Target, acylphosphatase from Lactobacillales: MKHLSINVDGLVQGVGFRYSTLQVAVELGVTGTVRNELDGSVSIEAEAPQKELYIFLNRVKSSPSPFGKVRKLDYTFSDDLQHYKKFTVIG

Starting minibinder: MREEEEVRRDFEELERLLRRMLREIKRSPMSRKDKRELYKFFKSMLKEAEREFREFMRREPTEEDLREYREQLRLRYEIQRDFQRRFLR

All structures and effects on binding described here come from computational prediction, and none from a laboratory measurement.

## Position 37

Glu37, in the binder's second helix, forms a salt bridge with the target's Lys51. What happens when E37G removes its side chain?

Computed binding goes down sharply, and the variant has no reliable placement on the target. Glycine cannot pair with lysine and tends to destabilize helices, so either effect could be responsible. The starting design remains the parent sequence, the one on which each variant is built and against which it is judged.

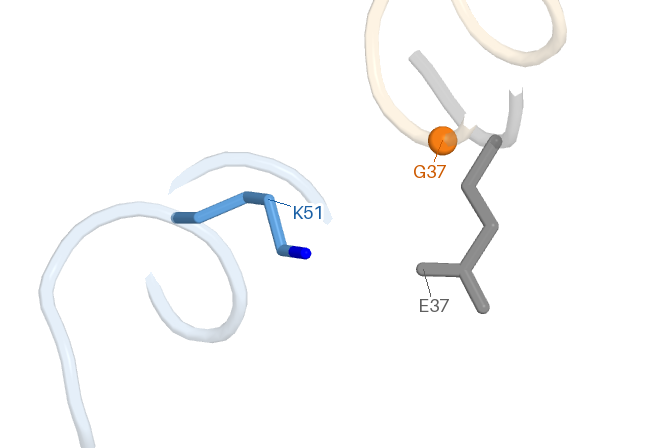
E37G beside target Lys51, with the old side chain in gray, the new residue in orange and the target in blue. Each close-up shows one of several predicted models, with close polar atoms joined by dashes; a bond that most other predictions lack is treated as absent in the text.

## Positions 78 and 79

In the binder's third helix, Glu78 grazes target Tyr75, while Ile79 rests against target Leu57, Lys61 and Tyr75. How does E78I+I79V fare?

The variant takes computed binding far down and leaves the complex's arrangement uncertain. Valine may be too short for Ile79's niche, but the loss of glutamate could also matter.

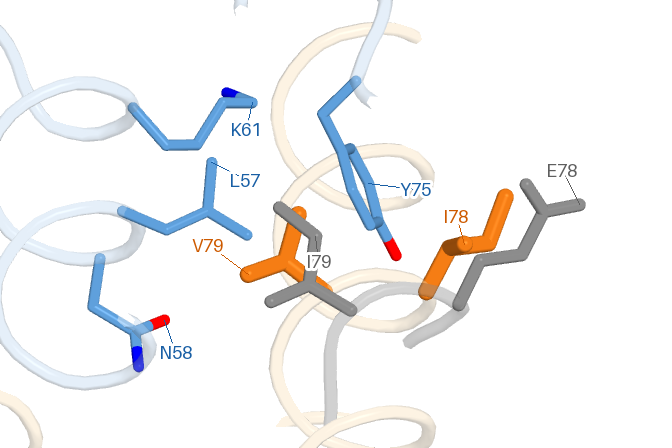
E78I+I79V with target Leu57, Asn58, Lys61 and Tyr75.

## Positions 41 and 82

Binder Phe41, in the second helix, lies against target Ile55 and Asn58. Binder Asp82, in the third, hydrogen-bonds to target Tyr54 and Tyr75. What does F41W+D82W do?

Computed binding goes down steeply, with no dependable model of the complex. Two bulky indole rings may crowd the interface, and Asp82's carboxylate is gone as well. Neither replacement can be singled out.

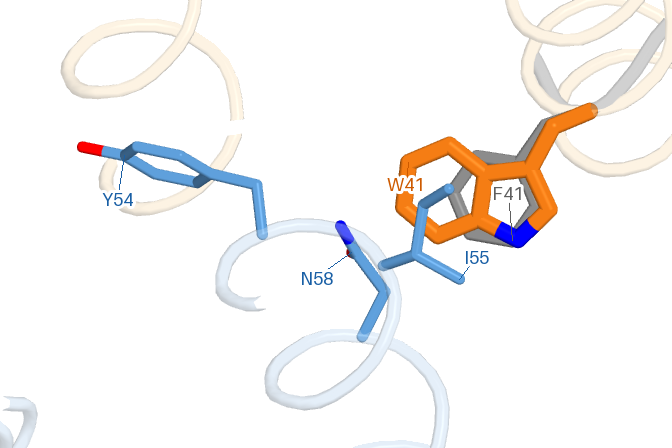
F41W laid onto the parent's pose, with target Tyr54, Ile55 and Asn58.

## Position 34

Asp34, in the binder's second helix, touches target Lys51 and forms a salt bridge with it. Does D34N, which keeps the shape and removes the charge, make a difference?

Down goes computed binding, by a large margin, and the binder's position becomes unclear. Since asparagine is nearly the same size, the negative charge is probably what Lys51 favors here.

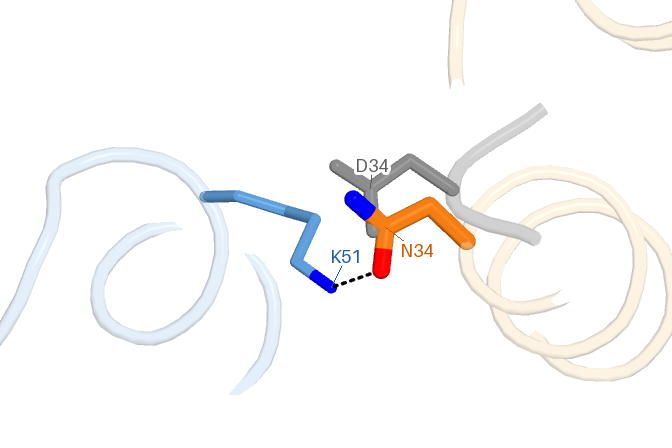
D34N next to target Lys51.

## Position 79

What about I79V alone, shortening the binder side chain that sits among target Leu57, Lys61 and Tyr75?

Computed binding goes far down, and no trustworthy arrangement emerges. This replacement is therefore enough to produce a large loss without E78I. Valine is only one carbon smaller, which suggests that isoleucine's full reach is needed to span the gap to the target's helix and neighboring strand.

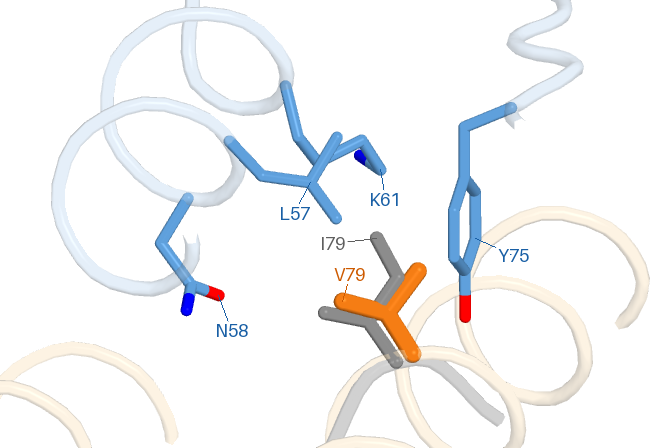
I79V superimposed on the parent's pose, with target Leu57, Asn58, Lys61 and Tyr75.

## Position 86

Near the end of the binder's third helix, Arg86 leans against target Phe77. Where does R86N lead?

Computed binding goes down. Asn86 loses Phe77 and only brushes target Gln50 and Tyr54. The short, neutral amide apparently gives up arginine's contact with the ring without gaining a firm partner in exchange.

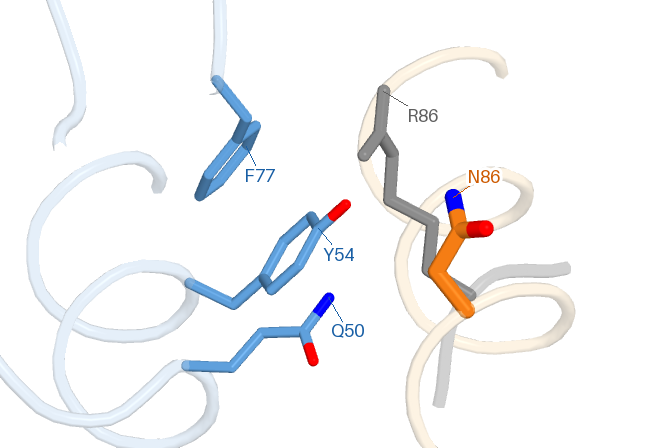
R86N with target Gln50, Tyr54 and Phe77.

## Positions 68 and 78

Two glutamates in the binder's third helix make light contacts, Glu68 with target Lys69 and Glu78 with target Tyr75. What follows from E68K+E78D?

The pair sends computed binding a long way down, without a credible bound structure. Lys68 could be repelled by the target's Lys69, and aspartate suits a helix less well than glutamate does. Their shares cannot be separated.

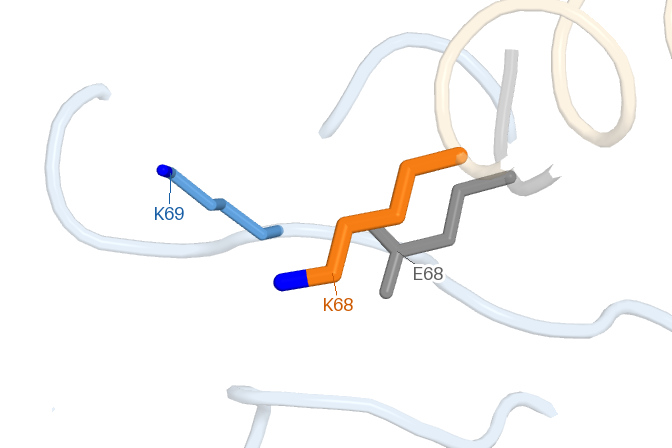
E68K near target Lys69.

## Positions 79 and 86

Binder Ile79 contacts target Leu57, Lys61 and Tyr75, and binder Arg86 contacts target Phe77. How does the interface respond to two amides, I79N+R86Q?

Computed binding goes down heavily, and the prediction cannot settle on a placement. Polar asparagine seems ill suited to a largely hydrophobic niche, consistent with the sensitivity seen for valine, though R86Q may contribute too.

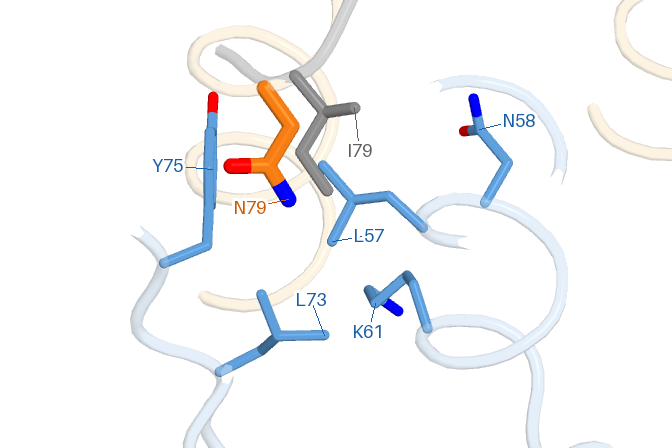
I79N overlaid on the parent's pose, with target Leu57, Asn58, Lys61, Leu73 and Tyr75.

## Position 87

Phe87, near the binder's C-terminus, rests on target Lys51. What comes of trading its ring for a flexible chain in F87M?

Computed binding goes up. Met87 keeps Lys51 and also reaches target Gln50 and Tyr54. Methionine can probably bend along the start of this target helix in a way that a rigid ring cannot. The variant becomes the parent sequence.

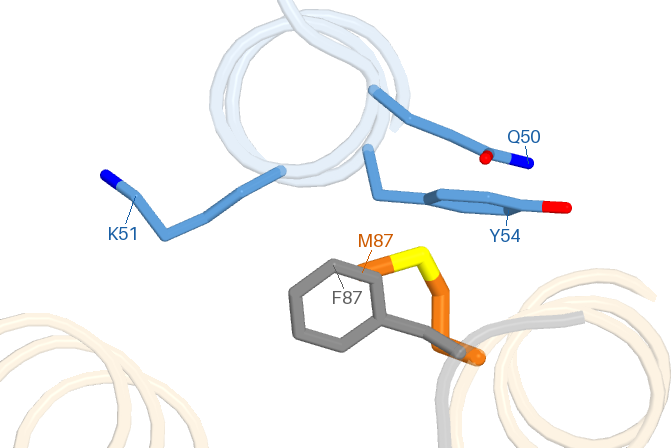
F87M among target Gln50, Lys51 and Tyr54.

## Positions 75 and 76

In the binder's third helix, Leu75 now lies against target Lys61 and Leu73, and Arg76 skims target Lys61 and Ser62. Which way does L75I+R76S move things?

Up goes computed binding. Ile75 contacts target Lys61 and Lys72, Ser76 just reaches Lys61, and the backbone of binder Gln72 gains a hydrogen bond to Lys61. Removing a positive charge beside that lysine may help, as may isoleucine's different shape. Both replacements join the parent sequence, with the credit undivided.

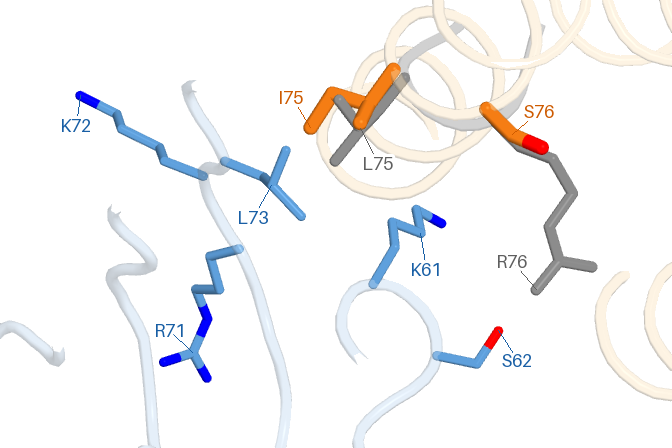
L75I+R76S with target Lys61, Ser62, Arg71, Lys72 and Leu73.

## Positions 48 and 86

Glu48, in the binder's second helix, has no persistent target contact, while binder Arg86 now rests on target Tyr54. What do the two charge reversals of E48R+R86D bring?

With this pair, computed binding goes up. Asp86 stays against Tyr54 and hydrogen-bonds to both it and target Gln50, although binder Asp82 gives up a hydrogen bond to Tyr54. Arg48 finds no steady partner. The new bonds are a plausible cause, and a carboxylate may secure them better than the earlier asparagine could, but R86D is not tested alone. Both replacements are carried forward.

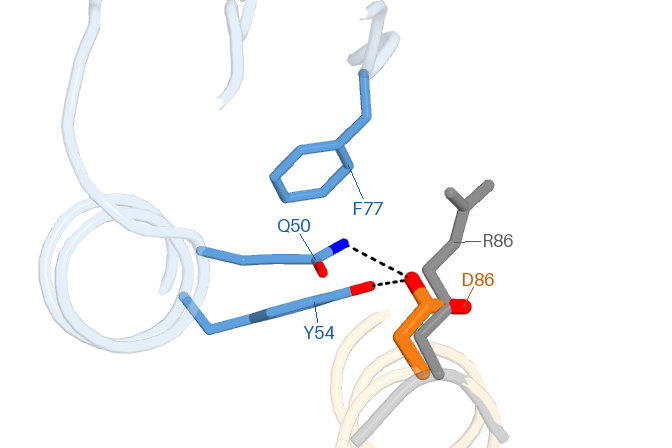
R86D with target Gln50, Tyr54 and Phe77.

## Positions 11 and 71

Phe11, in the binder's first helix, makes no lasting target contact, and Glu71, in the third, grazes target Arg71. What is the effect of F11Y+E71Q?

Computed binding holds about level. Tyr11 stays off the target and Gln71 still brushes Arg71, while binder Glu37 slips off target Ile55. Both conservative replacements are probably too peripheral to matter much, and neither is kept.

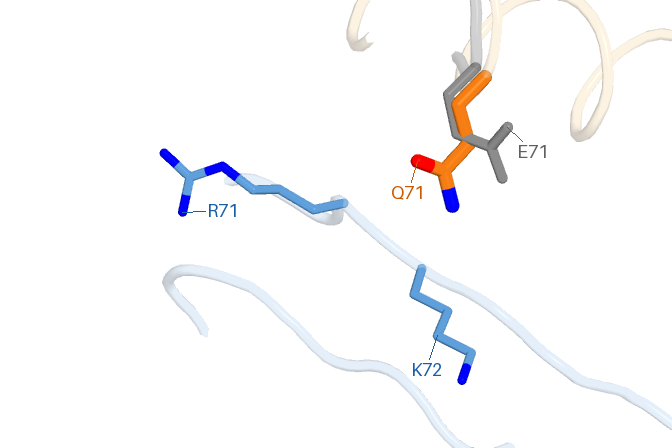
E71Q near target Arg71 and Lys72.

## Positions 34 and 87

Binder Asp34 has its salt bridge to target Lys51, and binder Met87 covers target Gln50, Lys51 and Tyr54. What if D34W+M87E moves the negative charge from one position to the other?

Computed binding goes down. Trp34 lies across target Lys51, Glu52 and Ile55, and binder Met30 also reaches Lys51. Glu87 forms a salt bridge with Lys51 and a hydrogen bond with Gln50, but leaves Tyr54. Binder Glu37 loses its own bridge to Lys51. The new contacts apparently fail to repay those surrendered, so the parent sequence stands.

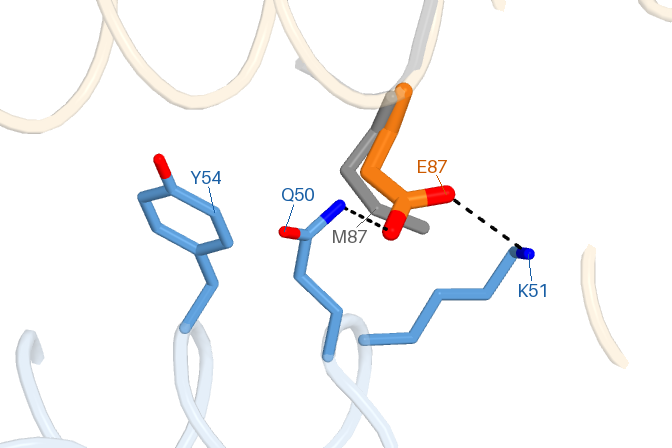
M87E with target Gln50, Lys51 and Tyr54.

## Positions 71 and 78

Binder Glu71 and Glu78 lightly touch target Arg71 and Tyr75, respectively. What does neutralizing them with E71Q+E78Q do?

There is little change in computed binding. Gln71 has no steady contact, and Gln78 still skims Tyr75. Neither charge seems essential, which hints that the earlier E68K+E78D loss has some other source than charge at position 78. The variant is not adopted.

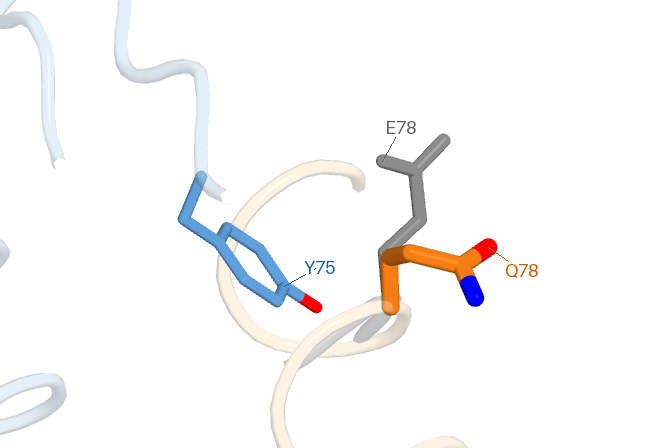
E78Q beside target Tyr75.

## Position 68

In the current parent sequence, Glu68 forms salt bridges with target Lys69, in a loop, and Arg71, in the adjoining strand. How does E68R fare?

Computed binding goes down. Both bridges disappear, and Arg68 sits close to the target's positively charged Arg71. Attraction has likely turned into repulsion, an explanation that also fits the variant containing E68K. Glutamate stays.

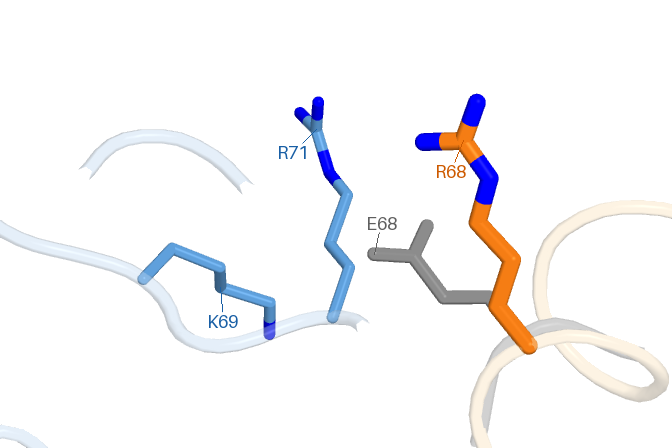
E68R with target Lys69 and Arg71.

## Positions 45 and 86

Met45, in the binder's second helix, lies against target Asn58, and binder Asp86 hydrogen-bonds to target Gln50 and Tyr54. What results from M45N+D86I?

The variant drives computed binding far down. Asn45 and Ile86 only graze their former partners, and binder Asp82 loses its backbone hydrogen bond to Tyr54. Asparagine is probably too short, and isoleucine's side chain cannot form hydrogen bonds. Either could account for much of the loss, and both are discarded.

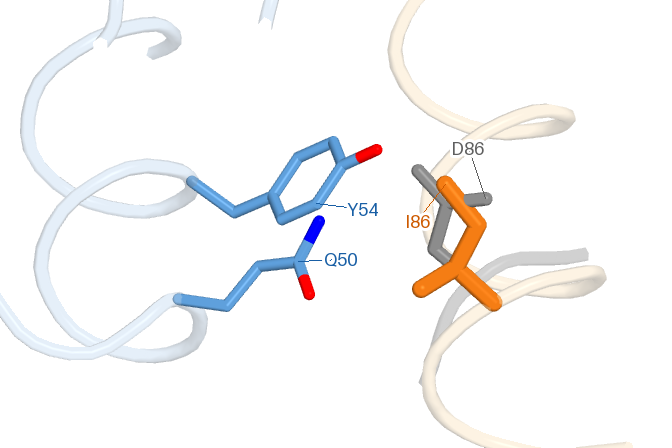
D86I with target Gln50 and Tyr54.

## Position 49

Ala49, in the binder's second helix, has no regular contact with the target. Does adding a charge with A49E alter anything?

Computed binding stays roughly where it is. Glu49 finds no partner either, so the position is presumably too remote to contribute. Binder Glu37 again leaves target Ile55, suggesting that this contact matters little. The parent sequence keeps alanine.

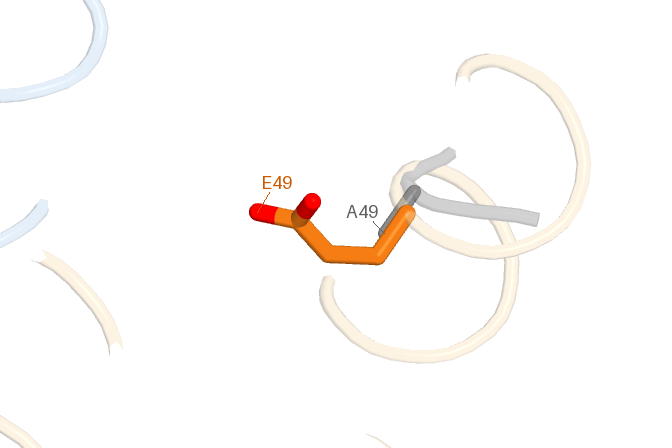
A49E, with no target residue close enough to be drawn.

## Positions 34 and 72

Binder Asp34 pairs with target Lys51. Gln72, in the binder's third helix, hydrogen-bonds to target Lys61 and to the backbone of target Val70 and Arg71. What happens with D34E+Q72W?

Computed binding goes down sharply. Glu34 preserves the salt bridge, whereas Trp72 merely rests on Lys61, without glutamine's hydrogen bonds. Binder Ile75 loses contact with Lys61 as Ser76 gains it. Q72W is the likelier cause, though the pair does not isolate it, and neither replacement is retained.

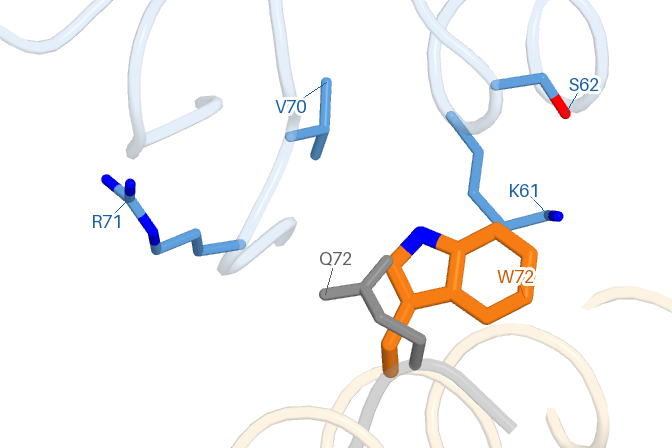
Q72W with target Lys61, Ser62, Val70 and Arg71.

## What the predictions favor

The best design overall carries E48R+L75I+R76S+R86D+F87M. Its computed binding is far above that of the start, and its interface is predicted with confidence.

Final minibinder: MREEEEVRRDFEELERLLRRMLREIKRSPMSRKDKRELYKFFKSMLKRAEREFREFMRREPTEEDLREYREQLRISYEIQRDFQRDMLR

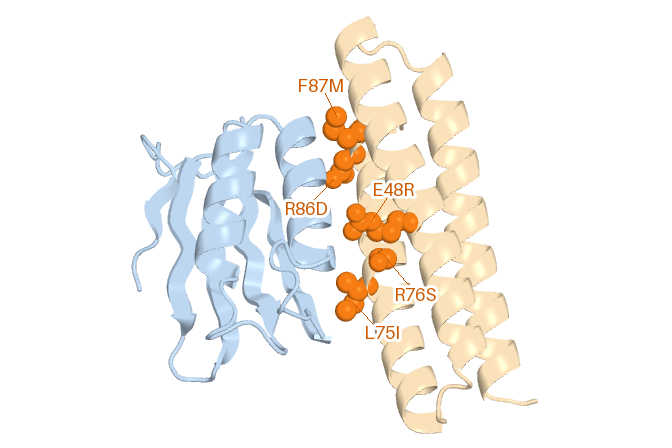
The final complex, with the target in pale blue, the binder in pale orange and side chains that differ from the start as orange spheres.

The predictions favor a binder whose second and third helices meet the target helix running from Gln50 to Lys61, with acidic side chains facing the positive charges at either end of the site. Binder Asp34 and Glu37 serve target Lys51, and binder Glu68 serves target Lys69 and Arg71.

Between these, the models favor closely fitted hydrophobic residues. Binder Ile79 has the clearest support, against target Leu57, Lys61 and Tyr75. Binder Leu38, Phe41, Met45, Ile75 and Phe83 supply further packing, though none is tested alone, and flexible Met87 suits target Gln50, Lys51 and Tyr54.

Polar groups are favored where they have partners: binder Gln72 at the target's Lys61 and nearby backbone, Gln80 at Asn58, and Asp82 and Asp86 around Tyr54. Binder positions 11, 49, 71 and 78 tolerate modest changes.

The predictions argue against removing the acids at binder positions 34 and 37, putting a positive charge at 68, or shortening Ile79. Less certainly, since these come in pairs, they also disfavor bulky or hydrophobic residues in place of the hydrogen-bonding side chains at 72, 82 and 86.